# A nanobody on the helices and loops of a Cro/CI-related regulator

The surface our nanobody covered was a patch of helices and connecting loops, where charged side chains lay among alanines, leucines and a methionine. It belonged to a bacterial transcription regulator, a Cro/CI family-related protein. Nothing here was measured: every structure and every effect was predicted.

The target sequence: MPVDEPHRVLCHLDDLLERRGMTLAALADAVGVTVVNLSVLKNNRAKAVRFSTLTAICEALDCAVGELFTIAPE

The starting nanobody: QVQLQESGGGLVQAGGSLRLSCAASGTQIRSNIVGWYRQAPGKEREFVATISSRGYTVYADSVKGRFTISRDNAKNTVYLQMNSLKPEDTAVYYCAVFERYYGGGIYDPAYWGQGTQVTVSS

Predicted complex (target, then binder):
């Protein structure tokens, strides 16, 4: 398993936020993280994310982790 | 088939309170994320608050601390308690029920109510 980049994990947070008219700032406040940290995740630039953060996001948006993230084809 | 009916709007003086209700029929909404949105004259519809099926709430910055979203699944109803109302809260308020997100940009259709007018006088 590669430890470094590149990775093919896609975050679908943009889709969820757009569909619900919710701002990144509102979600970040609700789940207790900075907008910067959430933006890095949203833009597929995060190298890691805490499981507690994943739990909060998915519970706030009513989605499964596997619905929030997919693996891009090569 | 699925219908959403908002109620509880009206005219209120600044600093006052209102409680909006969104009653659903044609389906049970206990497993859905439900939201309140508002549209002031000449503006785009904007997000106010959501409540997830497990009770997680998200608020727009402009209403946080003043508005509370809640649900009563036995009554198939979602509420918006609005305290410390300001003239800038004047808008038509809509509820929306969002169906499941399946990943990869795939959703069931959302359902919207007809709206209820809230007017806050100074």

I'll number sequentially along each chain, without an antibody scheme, and residues are the binder's unless I call them the target's. The template means the best design so far.

## p.Phe98Trp

Phe98, in CDR3, rested against target Arg20. The model said that tryptophan greatly weakened the interface. No reliable pose emerged, perhaps because the larger ring fitted poorly in these surroundings.

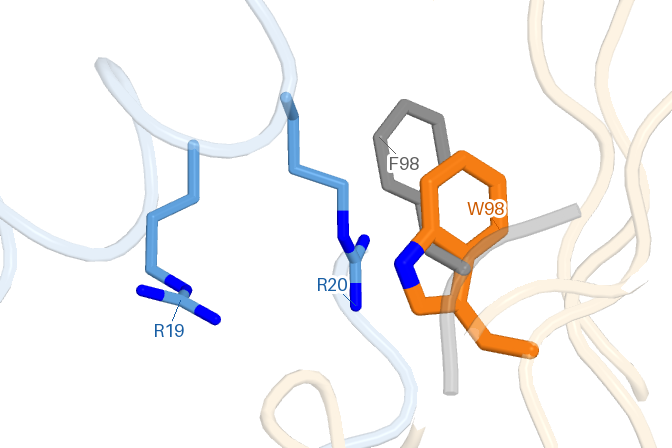
Here is p.Phe98Trp, old side chain gray and new orange, with target Arg19 and Arg20 in blue. These views use one predicted model apiece and draw its polar contacts as dashes; the discussion ignores those that don't recur across predictions.

## p.Ile33Leu, p.Thr50Asn, p.Gly103Glu

CDR1's Ile33 lay against target Arg20 and Leu61; CDR2's Thr50 and CDR3's Gly103 grazed target Met22 and Glu67, respectively. When these changes were introduced, the predicted complex was weaker. Its arrangement was uncertain, and no single change could be blamed.

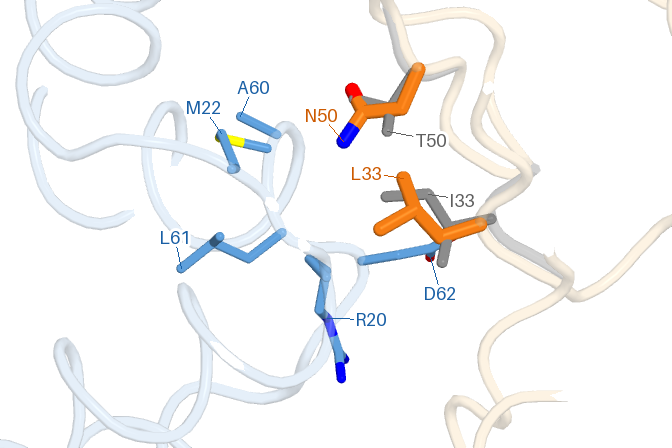
Changes p.Ile33Leu and p.Thr50Asn, with target Arg20, Met22 and Leu61.

## p.Pro109Thr

Pro109, in CDR3, only brushed target Arg19. The computed effect of threonine was favorable for binding, and this design became the template. Thr109 made no lasting contact, but Arg100 gained a hydrogen bond to the backbone of target Asp62, and Ile106 settled against target Leu16. Removing a rigid proline may have let the loop rearrange.

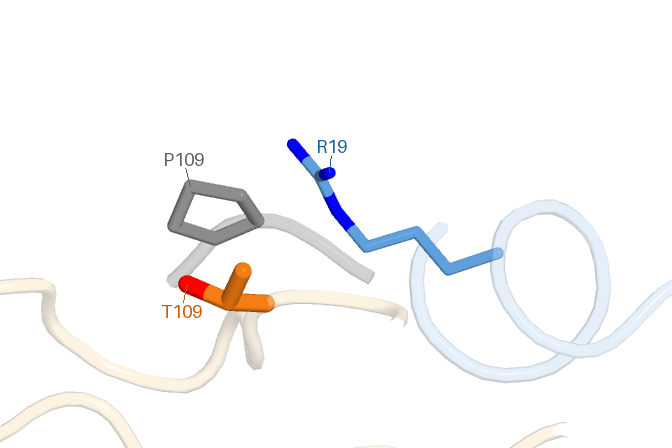
Change p.Pro109Thr, with target Arg19.

## p.Ser52Gly, p.Ile106Tyr, p.Tyr107Pro

CDR2's Ser52 hydrogen-bonded to the backbone of target Glu59 and touched target Ala60. In CDR3, Ile106 met target Leu16 and Glu67, while Tyr107 skimmed target Arg19. By the model's reckoning, this variant bound far more weakly than the template. It couldn't be placed confidently; proline possibly distorted CDR3, though it wasn't tested alone.

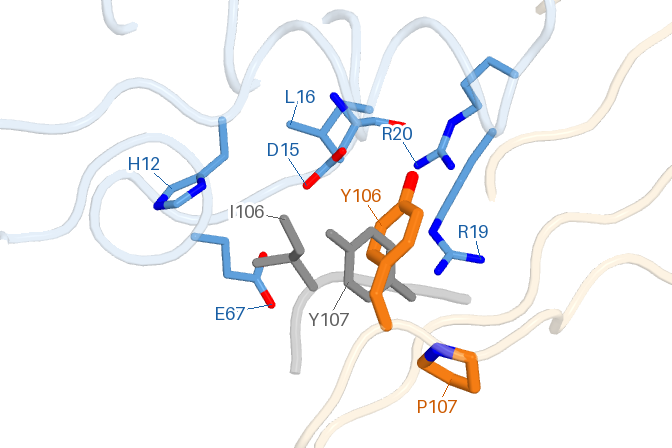
Changes p.Ile106Tyr and p.Tyr107Pro, laid onto the template's pose, with target Leu16, Arg19 and Glu67.

## p.Ile33Pro

Ile33 now leaned on target Arg20 and Asp62, hydrogen-bonding to the latter through its backbone. What proline did, basically, was leave predicted binding about where it was, so the template stayed. Pro33 kept the packing, which apparently sufficed, although the hydrogen bond went, as did some packing by Lys64 and Ile106.

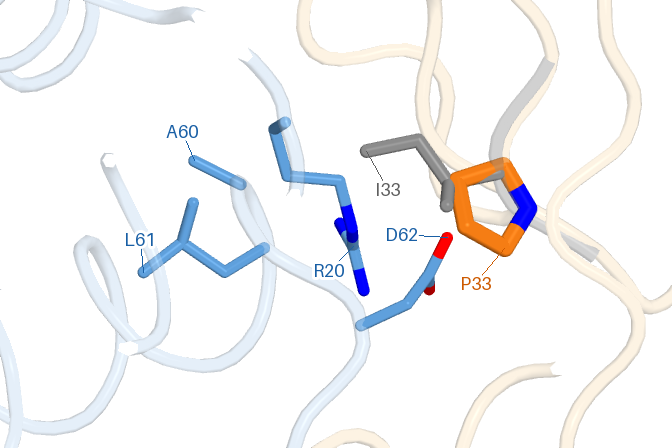
Change p.Ile33Pro, with target Arg20 and Asp62.

## p.Ser53Asn

Ser53, in CDR2, hydrogen-bonded to target Asp62 through both backbone and side chain. The model said that asparagine weakened the interface. Asn53 pressed against that aspartate and still bonded to it, but the backbone bond disappeared and Arg100 approached the like-charged target Arg20. Extra bulk may have shifted the loop.

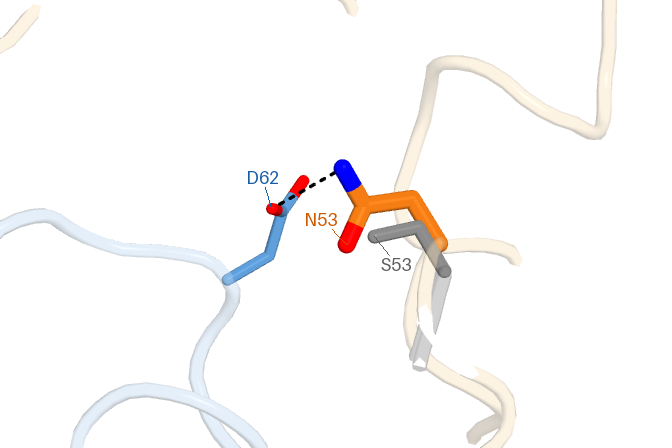
Change p.Ser53Asn, with target Asp62.

## p.Ile106Lys

Ile106 sat against target Leu16 and Glu67. With lysine introduced, the modelled complex was essentially no different in strength, and the template stood. Lys106 merely grazed target Arg19 and Glu67, suggesting that isoleucine's packing was dispensable.

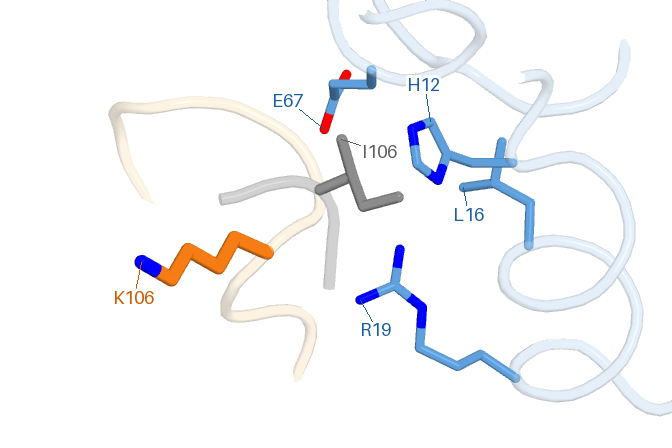
Change p.Ile106Lys, with target Leu16, Arg19 and Glu67.

## p.Ser53His

Recall that Ser53's backbone and hydroxyl both held target Asp62. The predicted effect of histidine was unfavorable. Like asparagine, it touched and bonded to the aspartate but lost the backbone bond, and Ser52 slipped off target Ala60. Again, size was a plausible cause.

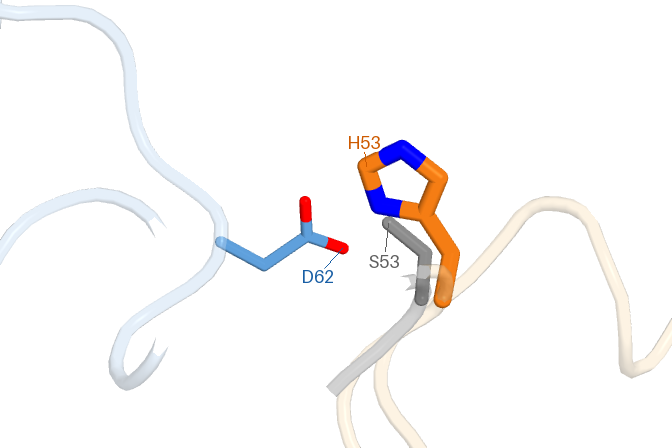
Change p.Ser53His, with target Asp62.

## p.Tyr56Ser, p.Thr57Ile, p.Tyr107Pro

CDR2's Tyr56 covered target Ala56, Glu59 and Ala60, while Thr57 and Tyr107 brushed target Ala30 and Arg19, respectively. By the model's reckoning, this was a much weaker binder than the template. It found no convincing pose; lost hydrophobic cover or a constraining proline could have contributed.

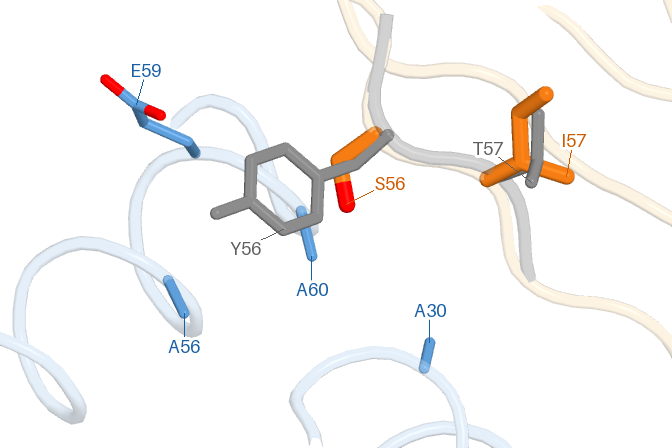
Changes p.Tyr56Ser and p.Thr57Ile, laid onto the template's pose, with target Ala30, Glu59 and Ala60.

## p.Ser52Ile

Ser52 nestled against target Ala60, its hydroxyl bonded to the backbone of target Glu59. What isoleucine did was sharply reduce predicted binding. No dependable complex appeared, probably because a bulky, branched side chain couldn't fit so close to the helix.

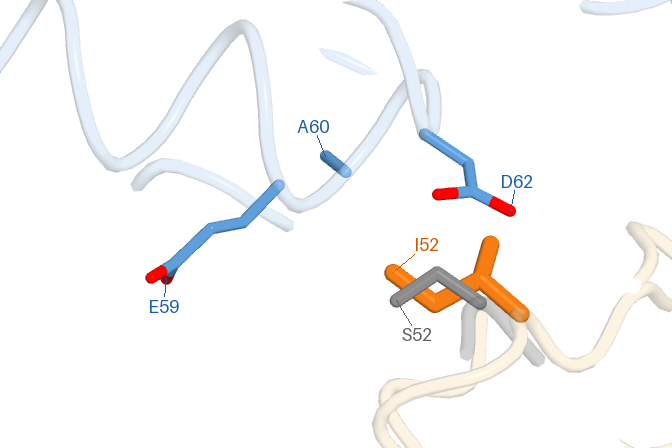
Change p.Ser52Ile, with target Glu59 and Ala60.

## p.Ser52Gly, p.Tyr56Val, p.Tyr107Asp

Ser52 and Tyr56 engaged target Glu59 and Ala60; Tyr107 scarcely reached target Arg19. The model said these changes left the interface about as strong, and they weren't kept. Gly52 just brushed target Asp62, Val56 covered target Glu59 and Ala60, and Asp107 formed a salt bridge with target Arg19. That charge pair may have offset serine's lost hydrogen bond.

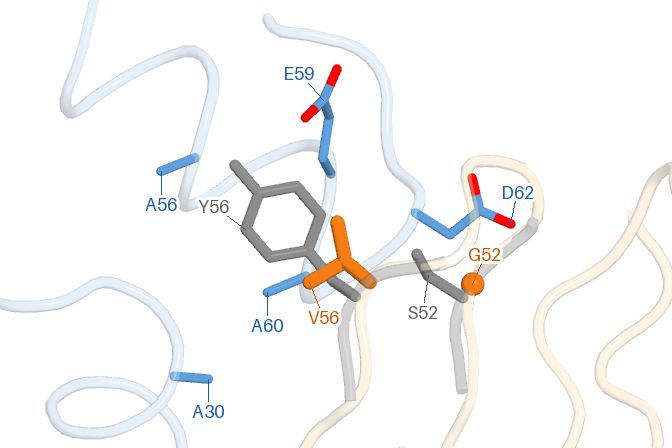
Changes p.Tyr56Val and p.Ser52Gly, with target Glu59, Ala60 and Asp62.

## p.Ser53Thr, p.Gly105Ser, p.Asp108Asn

Ser53 held target Asp62; in CDR3, Gly105 skimmed target Glu67 and Asp108 formed a salt bridge with target Arg20. When these changes went in, the computed complex was weaker. Thr53 preserved the hydrogen bonding and added packing, and Ser105 remained peripheral, but neutral Asn108 lost the bridge. That loss was a likely contributor, though threonine's bulk couldn't be excluded.

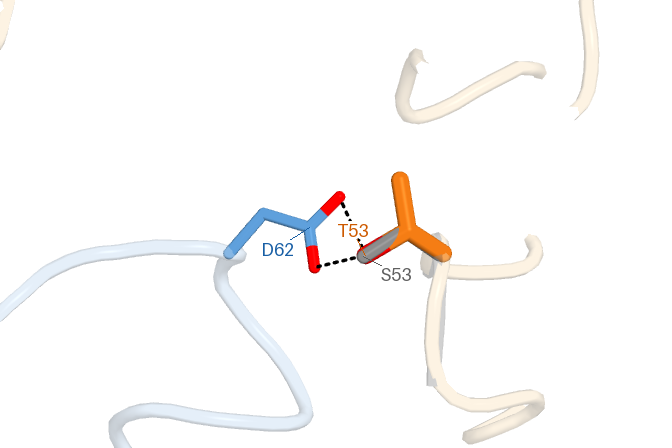
Change p.Ser53Thr, with target Asp62.

## p.Arg100Ile

CDR3's Arg100 paired its charge with target Glu67 and hydrogen-bonded to the backbone of target Asp62. The modelled effect of isoleucine was unfavorable for binding. Ile100 hardly reached that aspartate, and a hydrocarbon presumably couldn't replace those polar interactions.

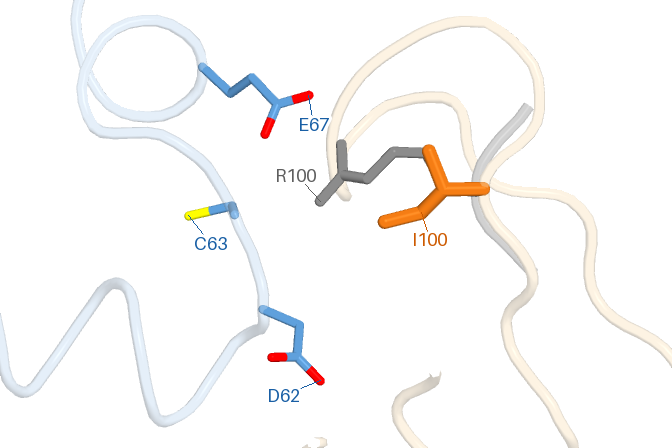
Change p.Arg100Ile, with target Asp62 and Glu67.

## p.Ser52Met

Ser52, remember, bonded to the target's backbone at Glu59. By the model's reckoning, the methionine variant bound far more weakly than the template. Its placement was unresolved, suggesting that even flexible bulk was too much here.

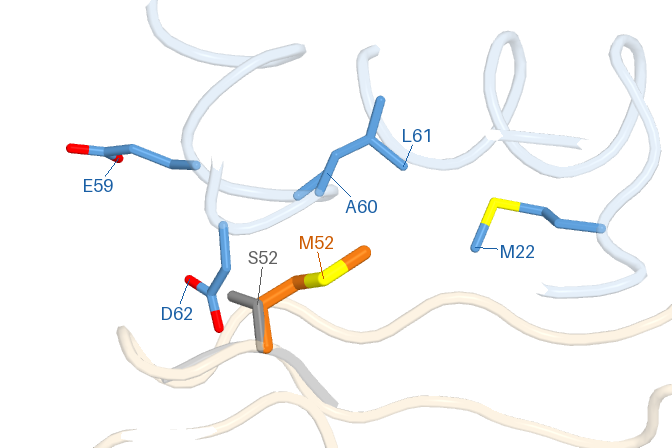
Change p.Ser52Met, laid onto the template's pose, with target Glu59 and Ala60.

## p.Ser52Gly, p.Tyr56Val, p.Tyr107Thr

Ser52 and Tyr56 lay along target Glu59 and Ala60, with Tyr107 glancing off target Arg19. What these changes did was cut predicted binding severely, leaving no trustworthy pose. Only position 107 distinguished this from the Asp107 design, supporting the idea that its salt bridge had compensated for the CDR2 changes.

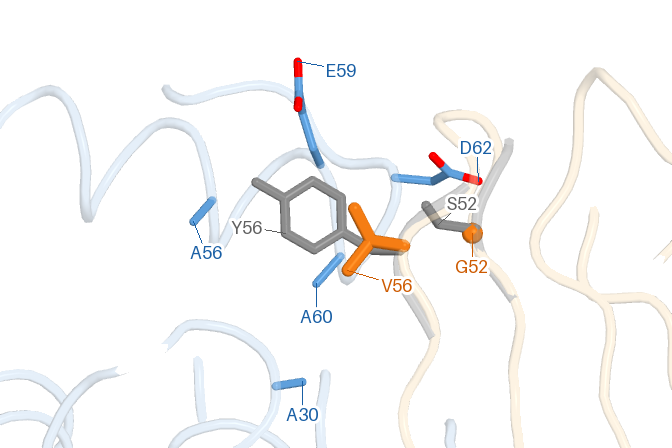
Changes p.Tyr56Val and p.Ser52Gly, laid onto the template's pose, with target Glu59 and Ala60.

## p.Ser52Pro, p.Arg100Met, p.Tyr107Leu

Ser52 bonded to target Glu59, Arg100 held target Asp62 and Glu67, and Tyr107 grazed target Arg19. The model said this combination greatly weakened the interface. No clear pose formed, perhaps because nonpolar side chains had replaced polar anchors in both loops.

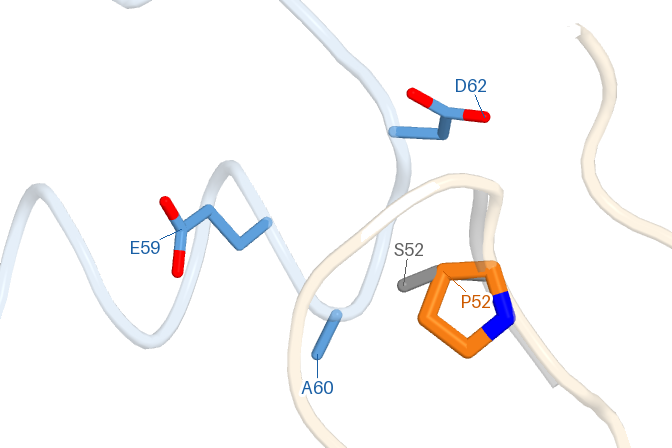
Change p.Ser52Pro, with target Glu59, Ala60 and Asp62.

## p.Tyr56Val, p.Phe98Trp, p.Ile106Tyr

Tyr56 covered target Ala56, Glu59 and Ala60; Phe98 met target Arg20; Ile106 touched target Leu16 and Glu67. With these changes introduced, the predicted complex was far tighter, and this became the template. Val56 still covered target Glu59 and Ala60, Trp98 lay against target Arg20, and Tyr106 against target Glu67.

Tryptophan's broad ring generally suits arginine's flat, charged end, yet alone it had fared very poorly in the starting design. The contacts didn't explain this reversal, and no single change earned the credit.

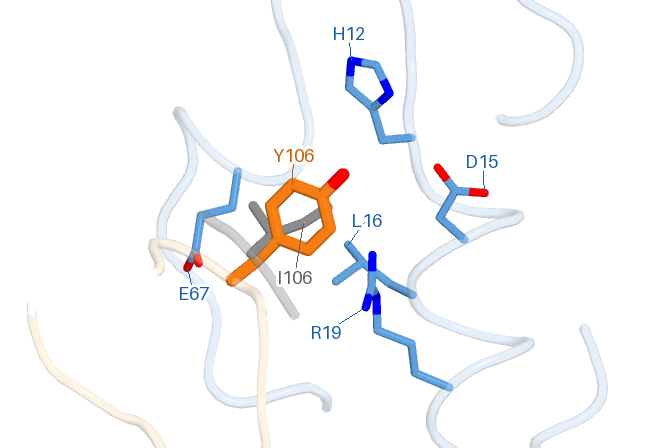
Change p.Ile106Tyr, with target Leu16 and Glu67.

## p.Ser52Lys, p.Val56Lys, p.Trp98Glu

Ser52 and Val56 met target Glu59 and Ala60, and Trp98 met target Arg20. The computed effect of these changes was strongly unfavorable. Although the charges looked complementary, no credible pose resulted; crowding and lost packing may have outweighed any attraction.

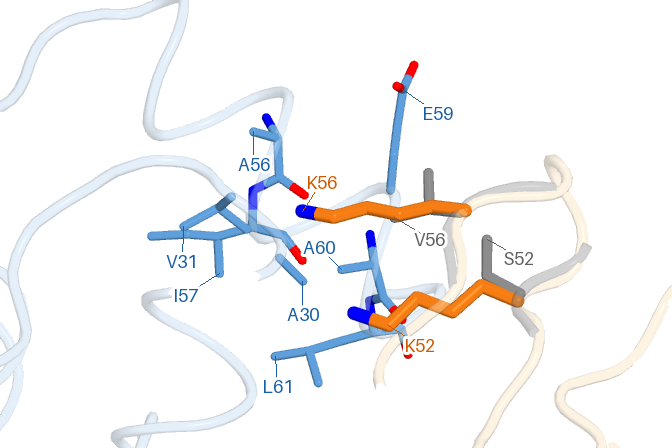
Changes p.Ser52Lys and p.Val56Lys, laid onto the template's pose, with target Glu59 and Ala60.

## p.Thr57Ser, p.Tyr59Phe, p.Tyr107His

CDR2's Thr57 and Tyr59 brushed target Ala30 and Ala26, respectively; Tyr107 skimmed target Arg19 and Glu67. By the model's reckoning, this variant bound about as well as the template, which stayed. Ser57 and Phe59 kept their faint contacts and His107 made no persistent one, so little seemed at stake.

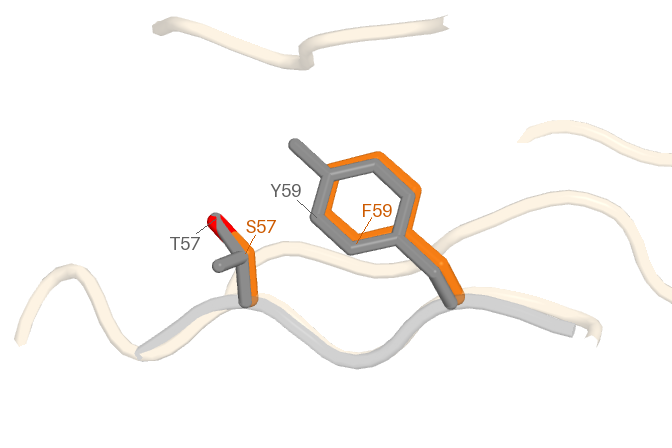
Changes p.Thr57Ser and p.Tyr59Phe, with no target residue near enough to draw.

## What the predictions favored

The best design carried p.Tyr56Val, p.Phe98Trp, p.Ile106Tyr and p.Pro109Thr. It was predicted to bind far better than the start, with moderate confidence in its interface.

Its sequence: QVQLQESGGGLVQAGGSLRLSCAASGTQIRSNIVGWYRQAPGKEREFVATISSRGVTVYADSVKGRFTISRDNAKNTVYLQMNSLKPEDTAVYYCAVWERYYGGGYYDTAYWGQGTQVTVSS

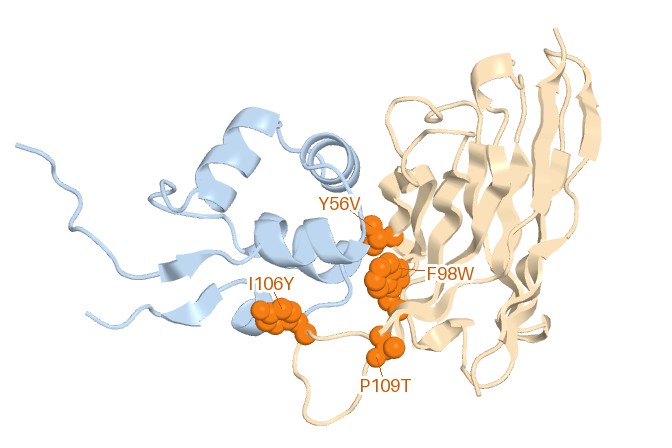
The whole final complex, target pale blue and binder pale orange, with changed side chains as orange spheres.

So what did this target want? Around target Arg20, the predictions favored an aromatic ring at 98 and an acid at 108, with packing from Ile33. Target Glu59 through Asp62 suited small, hydrogen-bonding serines at 52 and 53 and hydrophobic cover at 56, while target Glu67 suited arginine at 100.

Other contacts were never varied: Arg54 paired with target Glu59, Val58 covered target Met22, Ala26 and Ala30, and framework Tyr37, Phe47 and Lys64 met target Arg20, Met22 and Asp29, respectively.

The predictions argued against bulk at 52 or 53, removing Arg100's charge, keeping proline at 109 and, less certainly, introducing it at 107. They favored Val56, Trp98 and Tyr106 as a set, on a template already carrying Thr109.